Nanobody variants against a bacterial GIY-YIG domain-containing protein

Target sequence: MRRYTYYIYILASPSGTLYIGVTNHLRRRVWQHKMKLIEGFTKKYNCTRLVYYEEFHDINEAIRREKQLKNWSRKKKEILIAQMNSEWIDIAQDIWPVR

Starting nanobody, numbered sequentially along the chain: QVQLVESGGGLVQPGGSLRLSCVASGFSLSTPIAYVMGWFRQAPGKEREGLSRINIGIDGFTSYSDSVKGRFTISRDNAKNTVYLQMNSLKPEDTAVYYCARSSLANFNPEDYNYWGQGTQVTVSS

Predicted starting complex, target first:
Amino acid sequence: MRRYTYYIYILASPSGTLYIGVTNHLRRRVWQHKMKLIEGFTKKYNCTRLVYYEEFHDINEAIRREKQLKNWSRKKKEILIAQMNSEWIDIAQDIWPVR
Amino acid sequence: QVQLVESGGGLVQPGGSLRLSCVASGFSLSTPIAYVMGWFRQAPGKEREGLSRINIGIDGFTSYSDSVKGRFTISRDNAKNTVYLQMNSLKPEDTAVYYCARSSLANFNPEDYNYWGQGTQVTVSS
Repeated sequence: MRRYTYYIYILASPSGTLYIGVTNHLRRRVWQHKMKLIEGFTKKYNCTRLVYYEEFHDINEAIRREKQLKNWSRKKKEILIAQMNSEWIDIAQDIWPVR
Repeated sequence: QVQLVESGGGLVQPGGSLRLSCVASGFSLSTPIAYVMGWFRQAPGKEREGLSRINIGIDGFTSYSDSVKGRFTISRDNAKNTVYLQMNSLKPEDTAVYYCARSSLANFNPEDYNYWGQGTQVTVSS
């Protein structure tokens, strides 16, 4: 029996530029962004710091959330990020193999 | 001091409904500071399982695990500082201790939730 997990995630550049994406494999996708293996916005703006994510079991909920967040003001996104990560550290190490 | 107190559990027949309540104290559901409230359950001999979560503070976004989607609904009443789980179409496999919990992380992993209630028993049986 298979169970699918989906994530929305937010990447930040060193200057604070934000990118919002959806994936079914958060660790792999973040790694791909960090290695510049994905053409587009995150490669162009160096958005490789994982600052926020949310887990979903329903792809449609994840897609709706992604669209919602993309329509938010910068300030609302910052408040949401602060929920998980008030210091804007790269939390990718928290999703790597745990200690 | 943060406290979470669940209530509303009990014995119910298959197909029945229950509404669980989680009364919070030591923090407010009305704050603009975001955090997550979630419902979990644990059946004997099984791992604690995330069921539903609600993002508090900024937008009230809700999400559900596959096992309960369509049957369970999370909600809140900020004036009563209470989070609810409405459970419909209950099945014997829903028998478990149900827990309310709080986290800064929007996921279904029990290890990421910092504050827990003591639980309320739900038994679905003829």

All structures and the effects of each mutation were inferred from computational predictions rather than measured.

The first step, p.Pro32Trp in CDR1, seemed to hurt predicted binding, and the starting design remained the baseline. The binder's proline had only grazed target Ile79. The tryptophan variant could not be placed reliably on the target, so its contacts offered no explanation.

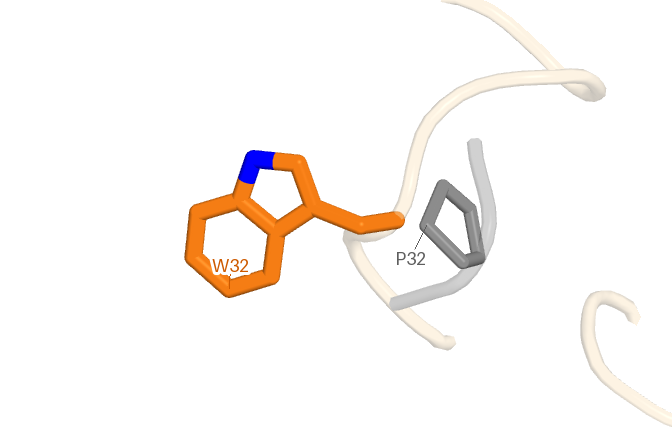
The p.Pro32Trp variant laid onto the earlier pose, with the old side chain gray and the new one orange; target residues, blue in close-ups, are too distant to be drawn here. Dashes in these pictures mark polar contacts in a single prediction; only those that persist from model to model count as bonds in the text.

Carrying p.Ser104Arg in CDR3, the binder was predicted to attach more firmly, and this variant became the baseline. The serine had hydrogen bonded through its backbone to target Gln83. Arginine kept that bond and added one to the backbone of target Met84, plausibly because of its longer reach. Elsewhere, binder Lys69 came near the like charge of target Arg64, which apparently did not cancel the benefit.

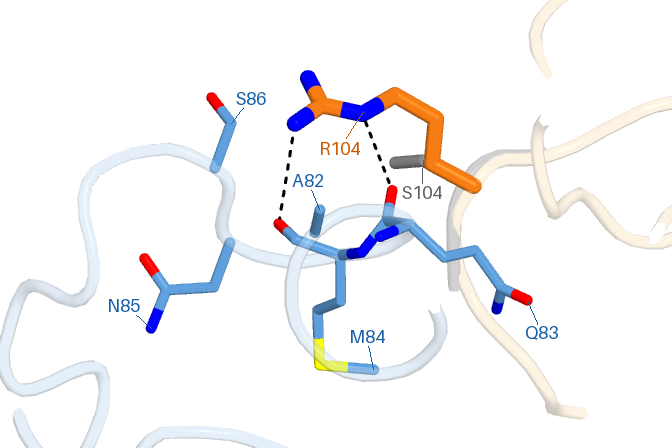
The p.Ser104Arg site with target Ala82, Gln83, Met84, Asn85 and Ser86.

The binder was next modified through p.Asp59Glu in CDR2, and its predicted affinity fell. The aspartate had formed a salt bridge with target Arg65, hydrogen bonded to target Gln68 and rested against target Trp72. Glutamate kept only the tryptophan contact. Since the charge was the same, the extra methylene probably moved the carboxylate out of register with its partners. Asp59 was retained.

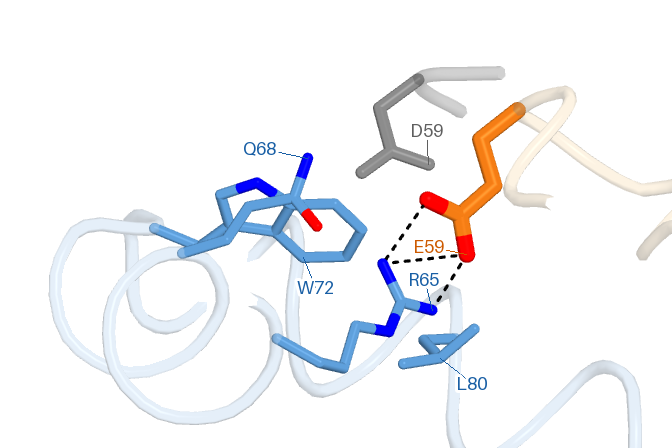
The p.Asp59Glu site with target Arg65, Gln68, Trp72 and Leu80.

The CDR1 variant p.Ala34Ile was compared with the baseline, and its modelled binding was judged far worse. Both side chains lay against target Gln83, but the surrounding interface shifted. Binder Arg104 lost its backbone hydrogen bond to that glutamine, and binder Ile58 lost contact with target Leu80. New contacts from binder Phe61 to target Arg64 and from the backbone of binder Phe108 to target Glu55 did not compensate. The branched side chain may have needed more room than the target helix allowed, and alanine stayed.

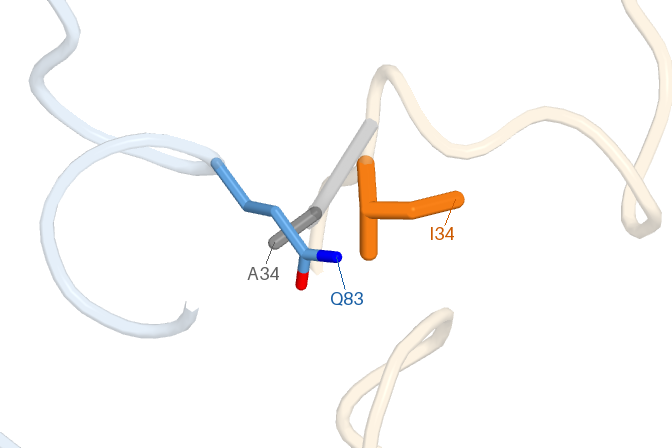
The p.Ala34Ile site with target Gln83, the old binder laid onto the new pose.

With p.Tyr35Gln/p.Leu105Tyr/p.Ala106Asn, the binder was greatly impaired in predicted binding, and the baseline stood. Binder position 35 brushed target Gln83 before and after. In CDR3, Tyr105 kept leucine's contact with target Met84, added one with target Tyr53 and hydrogen bonded to target Asp94. Binder Asn106 preserved alanine's contacts with the target strand and gained a hydrogen bond to target Tyr52. Meanwhile, binder Asn55 switched its hydrogen bond from target Glu54 to Gln83, and framework Tyr64 and Lys69 lost, respectively, a backbone bond to target Glu61 and packing against target Asp58. The local gains were thus a poor guide to the outcome, and no single mutation could be blamed.

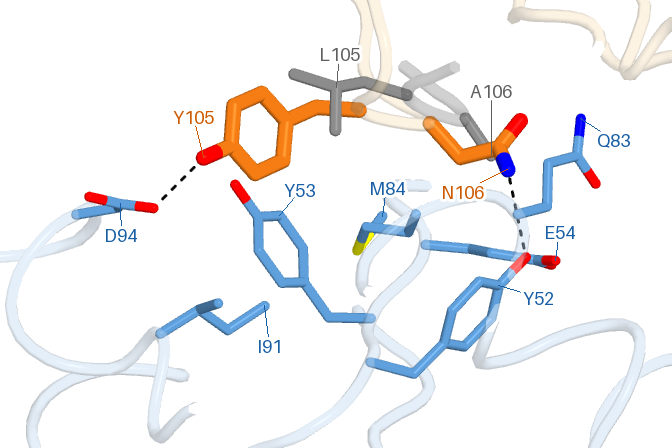
The p.Ala106Asn and p.Leu105Tyr sites with target residues including Tyr52, Tyr53, Glu54, Met84 and Asp94.

When p.Arg53Tyr in CDR2 was assessed, the binder fell far short of the baseline in the prediction, and the mutation was dropped. Arginine had donated a hydrogen bond to the backbone of target Glu55. No dependable complex emerged with tyrosine. A rigid, neutral ring was probably a poor substitute for a flexible, positive donor beside this acidic strand.

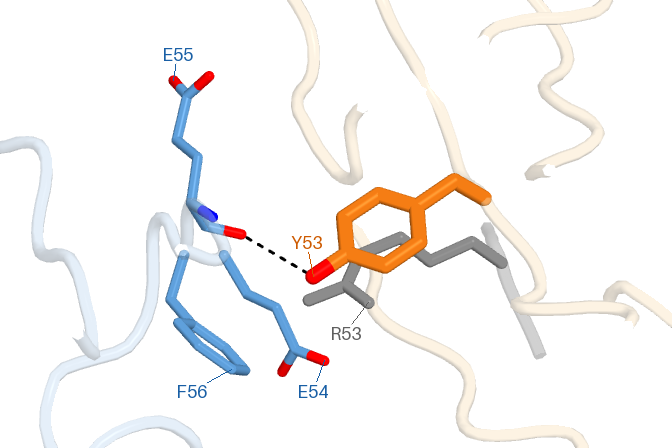
The p.Arg53Tyr site with target Glu54, Glu55 and Phe56.

The p.Ala106Met change in CDR3 appeared to hurt computed binding severely and was not kept. The alanine had sat against target Glu54 while its backbone hydrogen bonded to that of target Glu55. Such pairing holds two chains close together, and methionine may have been too large to permit it, although the variant's placement was too uncertain to show this.

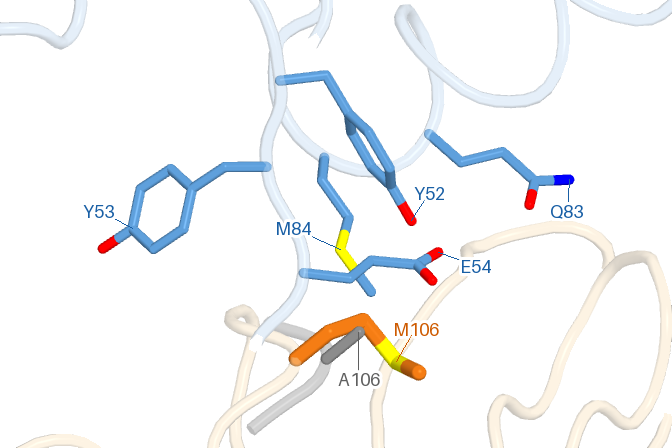
The p.Ala106Met site with target Tyr52, Tyr53, Glu54, Gln83 and Met84.

Carrying p.Ala34Ile/p.Phe61Tyr/p.Ala106Gly, the binder was expected to attach far less firmly, so the baseline was unchanged. Binder Ala34 had contacted target Gln83, binder Phe61 had lain against target Phe56 and Arg65, and binder Ala106 had paired with the target strand. The variant had no trustworthy binding geometry. Isoleucine at 34 had already been damaging alone, so any cost of the added hydroxyl at 61 or the more flexible glycine at 106 could not be separated out.

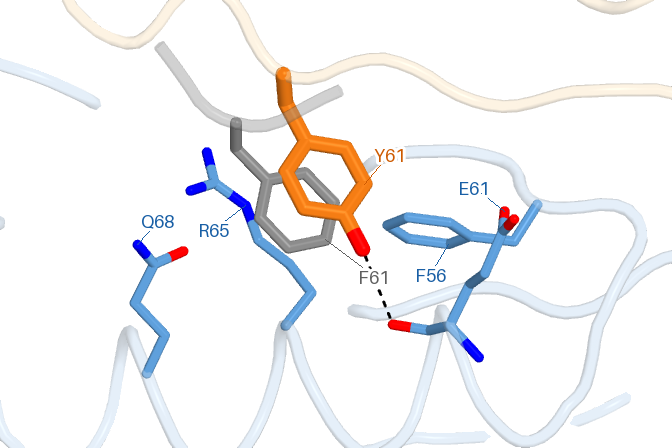
The p.Phe61Tyr site with target Phe56, Glu61, Arg65 and Gln68.

The next step introduced p.Tyr35Phe/p.Ile58Val/p.Leu105Tyr, and predicted affinity rose, bringing all three into the baseline. Binder Phe35, like the tyrosine, only skimmed target Gln83. In CDR2, Val58 still nestled against target Trp72, Lys76 and Ile79 but no longer reached Leu80. Binder Tyr105 took over leucine's contact with target Met84, and binder Lys69 was no longer close to the like charge of target Arg64. These modest differences did not clearly explain the gain or single out a mutation. They did show that Tyr105, earlier part of a much poorer combination, could be accommodated.

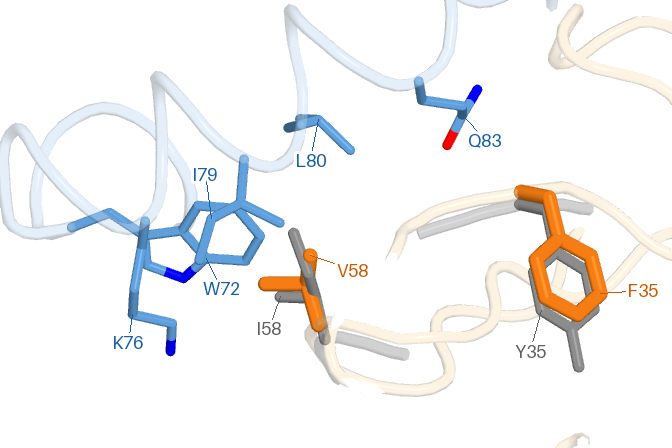
The p.Ile58Val and p.Tyr35Phe sites with target Trp72, Lys76, Ile79, Leu80 and Gln83.

The CDR2 variant p.Asn55Gln was weighed against this baseline, and its predicted binding was judged better, so it was carried forward. Asparagine had hydrogen bonded to target Glu54 on the strand, whereas the longer glutamine bonded to target Gln83 on the helix. Backbone hydrogen bonds also appeared from binder Phe35 to target Gln83 and from binder Val58 to target Lys76. The same amide on a longer arm may have helped both loops settle against that helix.

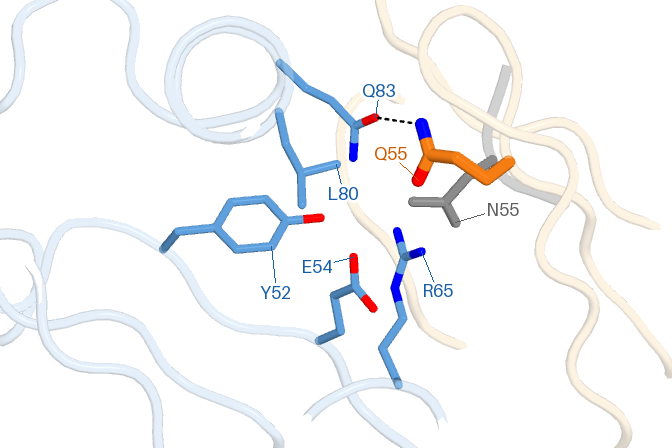
The p.Asn55Gln site with target Tyr52, Glu54, Arg65, Leu80 and Gln83.

With p.Gln55Trp, modelled binding was heavily impaired relative to the baseline, and glutamine stayed. The mutation removed the amide that had bonded to target Gln83, and no convincing arrangement of the complex was found. A bulky indole probably fitted poorly in a polar space between strand and helix that had accepted either amide.

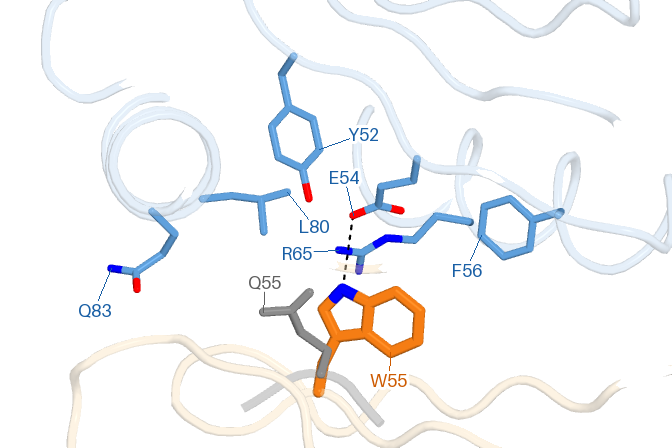
The p.Gln55Trp site with target Tyr52, Glu54, Phe56, Arg65, Leu80 and Gln83.

On assessment of p.Pro32Ser/p.Arg104Lys/p.Tyr105Ile, the binder was predicted to perform much like the baseline, which was retained. Binder Ser32 made the same marginal contact with target Ile79 as proline. Binder Lys104 kept the backbone bond to target Gln83 and leaned against that residue, but lacked arginine's bond to target Met84. Binder Ile105 still covered that methionine. Elsewhere, binder Gln55 gained a hydrogen bond to target Arg65, while binder Asn109 lost one to target Glu55. The mutations may each have been tolerated, or their effects may have cancelled.

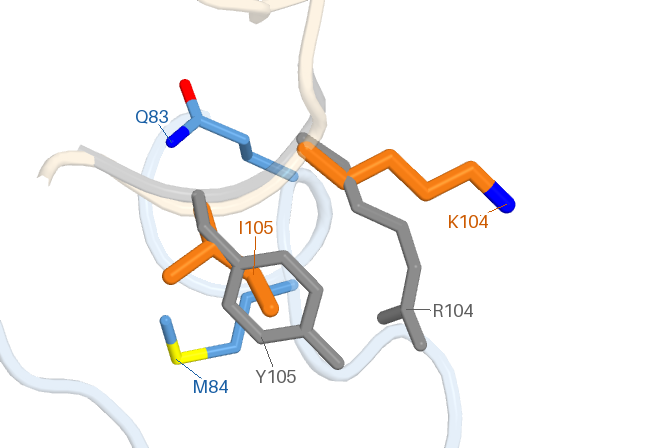
The p.Arg104Lys and p.Tyr105Ile sites with target Gln83 and Met84.

The p.Gln55Glu change seemed to do great harm to predicted binding and was set aside. Glutamate has nearly the shape of the glutamine that had bonded to target Gln83, but it cannot donate a hydrogen bond and would bring a negative charge near target Glu54. Either difference could have mattered, though the variant's position was too uncertain to tell.

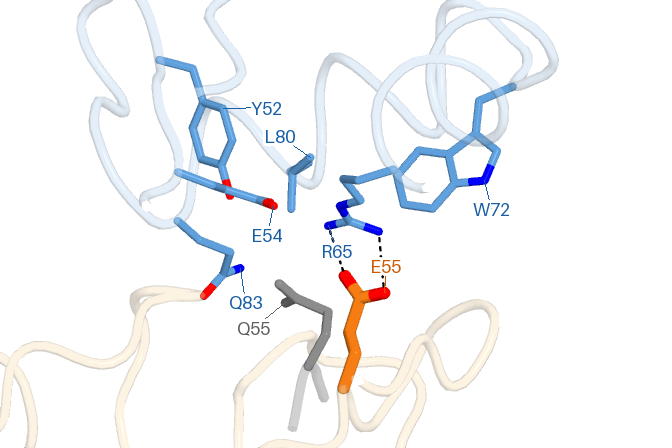
The p.Gln55Glu site with target Tyr52, Glu54, Arg65, Trp72, Leu80 and Gln83.

Carrying p.Arg53Pro, the binder was predicted to hold the target far less firmly, and arginine was kept. No reliable complex was obtained. Proline could not supply arginine's hydrogen bond to the backbone of target Glu55, and its ring might also have distorted CDR2. Together with the tyrosine result, this suggested a need for a long, positive donor here.

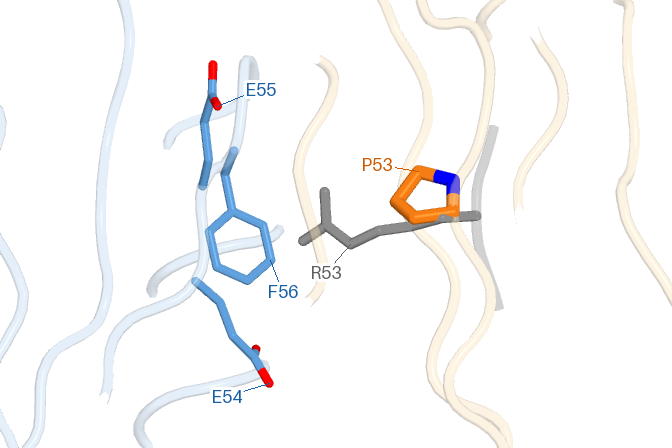
The p.Arg53Pro site with target Glu54, Glu55 and Phe56.

The binder was then altered through p.Phe35Glu in CDR1, and its computed affinity dropped steeply, leaving the baseline in place. Phenylalanine's backbone bond to target Gln83 gave way to a glancing contact. Binder Ala34 lost touch with target Ile79, and binder Val58 and Asp66 lost backbone bonds to target Lys76 and His57, respectively. New contacts with target Tyr52, Tyr53 and Leu80 did not make up for this. Since phenylalanine had bonded through its backbone, its ring may have served mainly to support the binder's own loops.

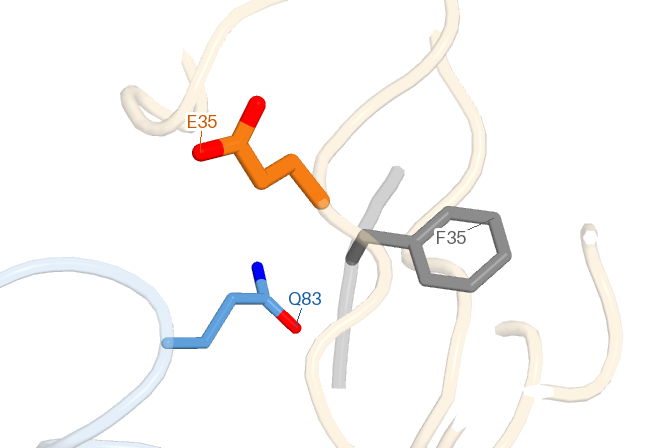
The p.Phe35Glu site with target Gln83.

When p.Phe108Thr in CDR3 was assessed, predicted binding trailed the baseline by a wide margin, and the mutation was not adopted. The phenyl ring had rested against target His57. A small, polar threonine was unlikely to cover the same surface, although the variant could not be positioned well enough to confirm this.

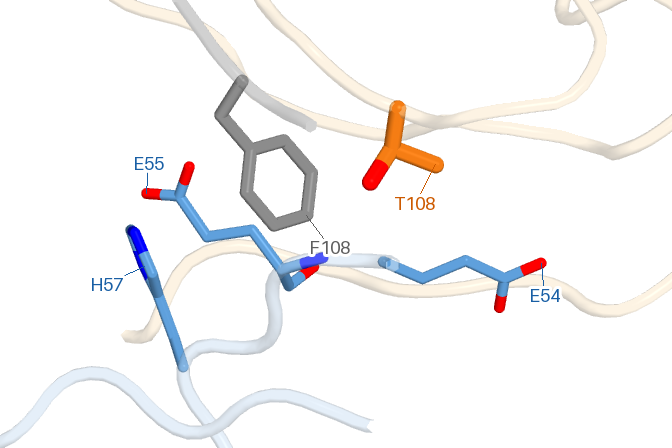
The p.Phe108Thr variant laid onto the earlier pose, with target Glu54, Glu55 and His57.

The best design overall carried p.Tyr35Phe/p.Asn55Gln/p.Ile58Val/p.Ser104Arg/p.Leu105Tyr. It ranked far above the start in predicted binding, and its interface was modelled with confidence.

Final sequence: QVQLVESGGGLVQPGGSLRLSCVASGFSLSTPIAFVMGWFRQAPGKEREGLSRIQIGVDGFTSYSDSVKGRFTISRDNAKNTVYLQMNSLKPEDTAVYYCARSRYANFNPEDYNYWGQGTQVTVSS

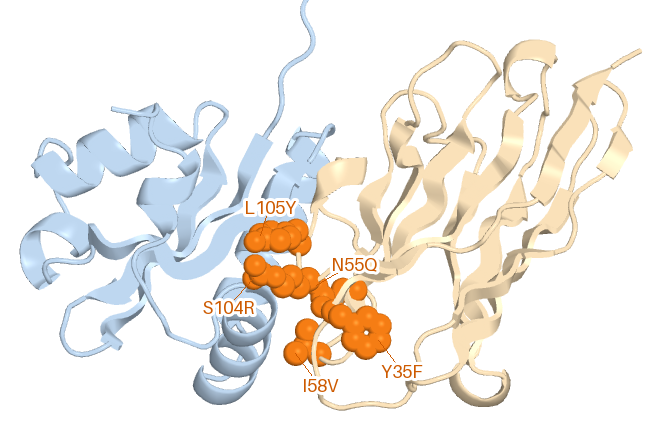
The whole final complex, with the target pale blue, the binder pale orange and the side chains that differ from the start as orange spheres.

Along the target strand around Glu55 and the adjoining His57, the predictions favored a binder with arginine at 53 to bond to the backbone, a small alanine at 106 for close backbone pairing, and phenylalanine at 108. Near target Arg65 they preferred aspartate to glutamate at binder position 59. Binder Phe61 and framework Ser63 and Lys69 also engaged the helix bearing target Glu61, but none was varied alone.

Against the target helix bearing Gln83 and Met84, the predictions favored alanine at binder position 34, neutral glutamine at 55 and arginine over serine at 104. An aromatic ring at 35, a branched hydrophobic residue at 58 and a sizeable packing side chain at 105 were consistent with the better designs, though much of that evidence came from combined mutations. The changes they disfavored were added bulk at 34 or 106, tryptophan at 32 or 55, a negative charge at 35 or 55, and loss of the arginine at 53 or the ring at 108.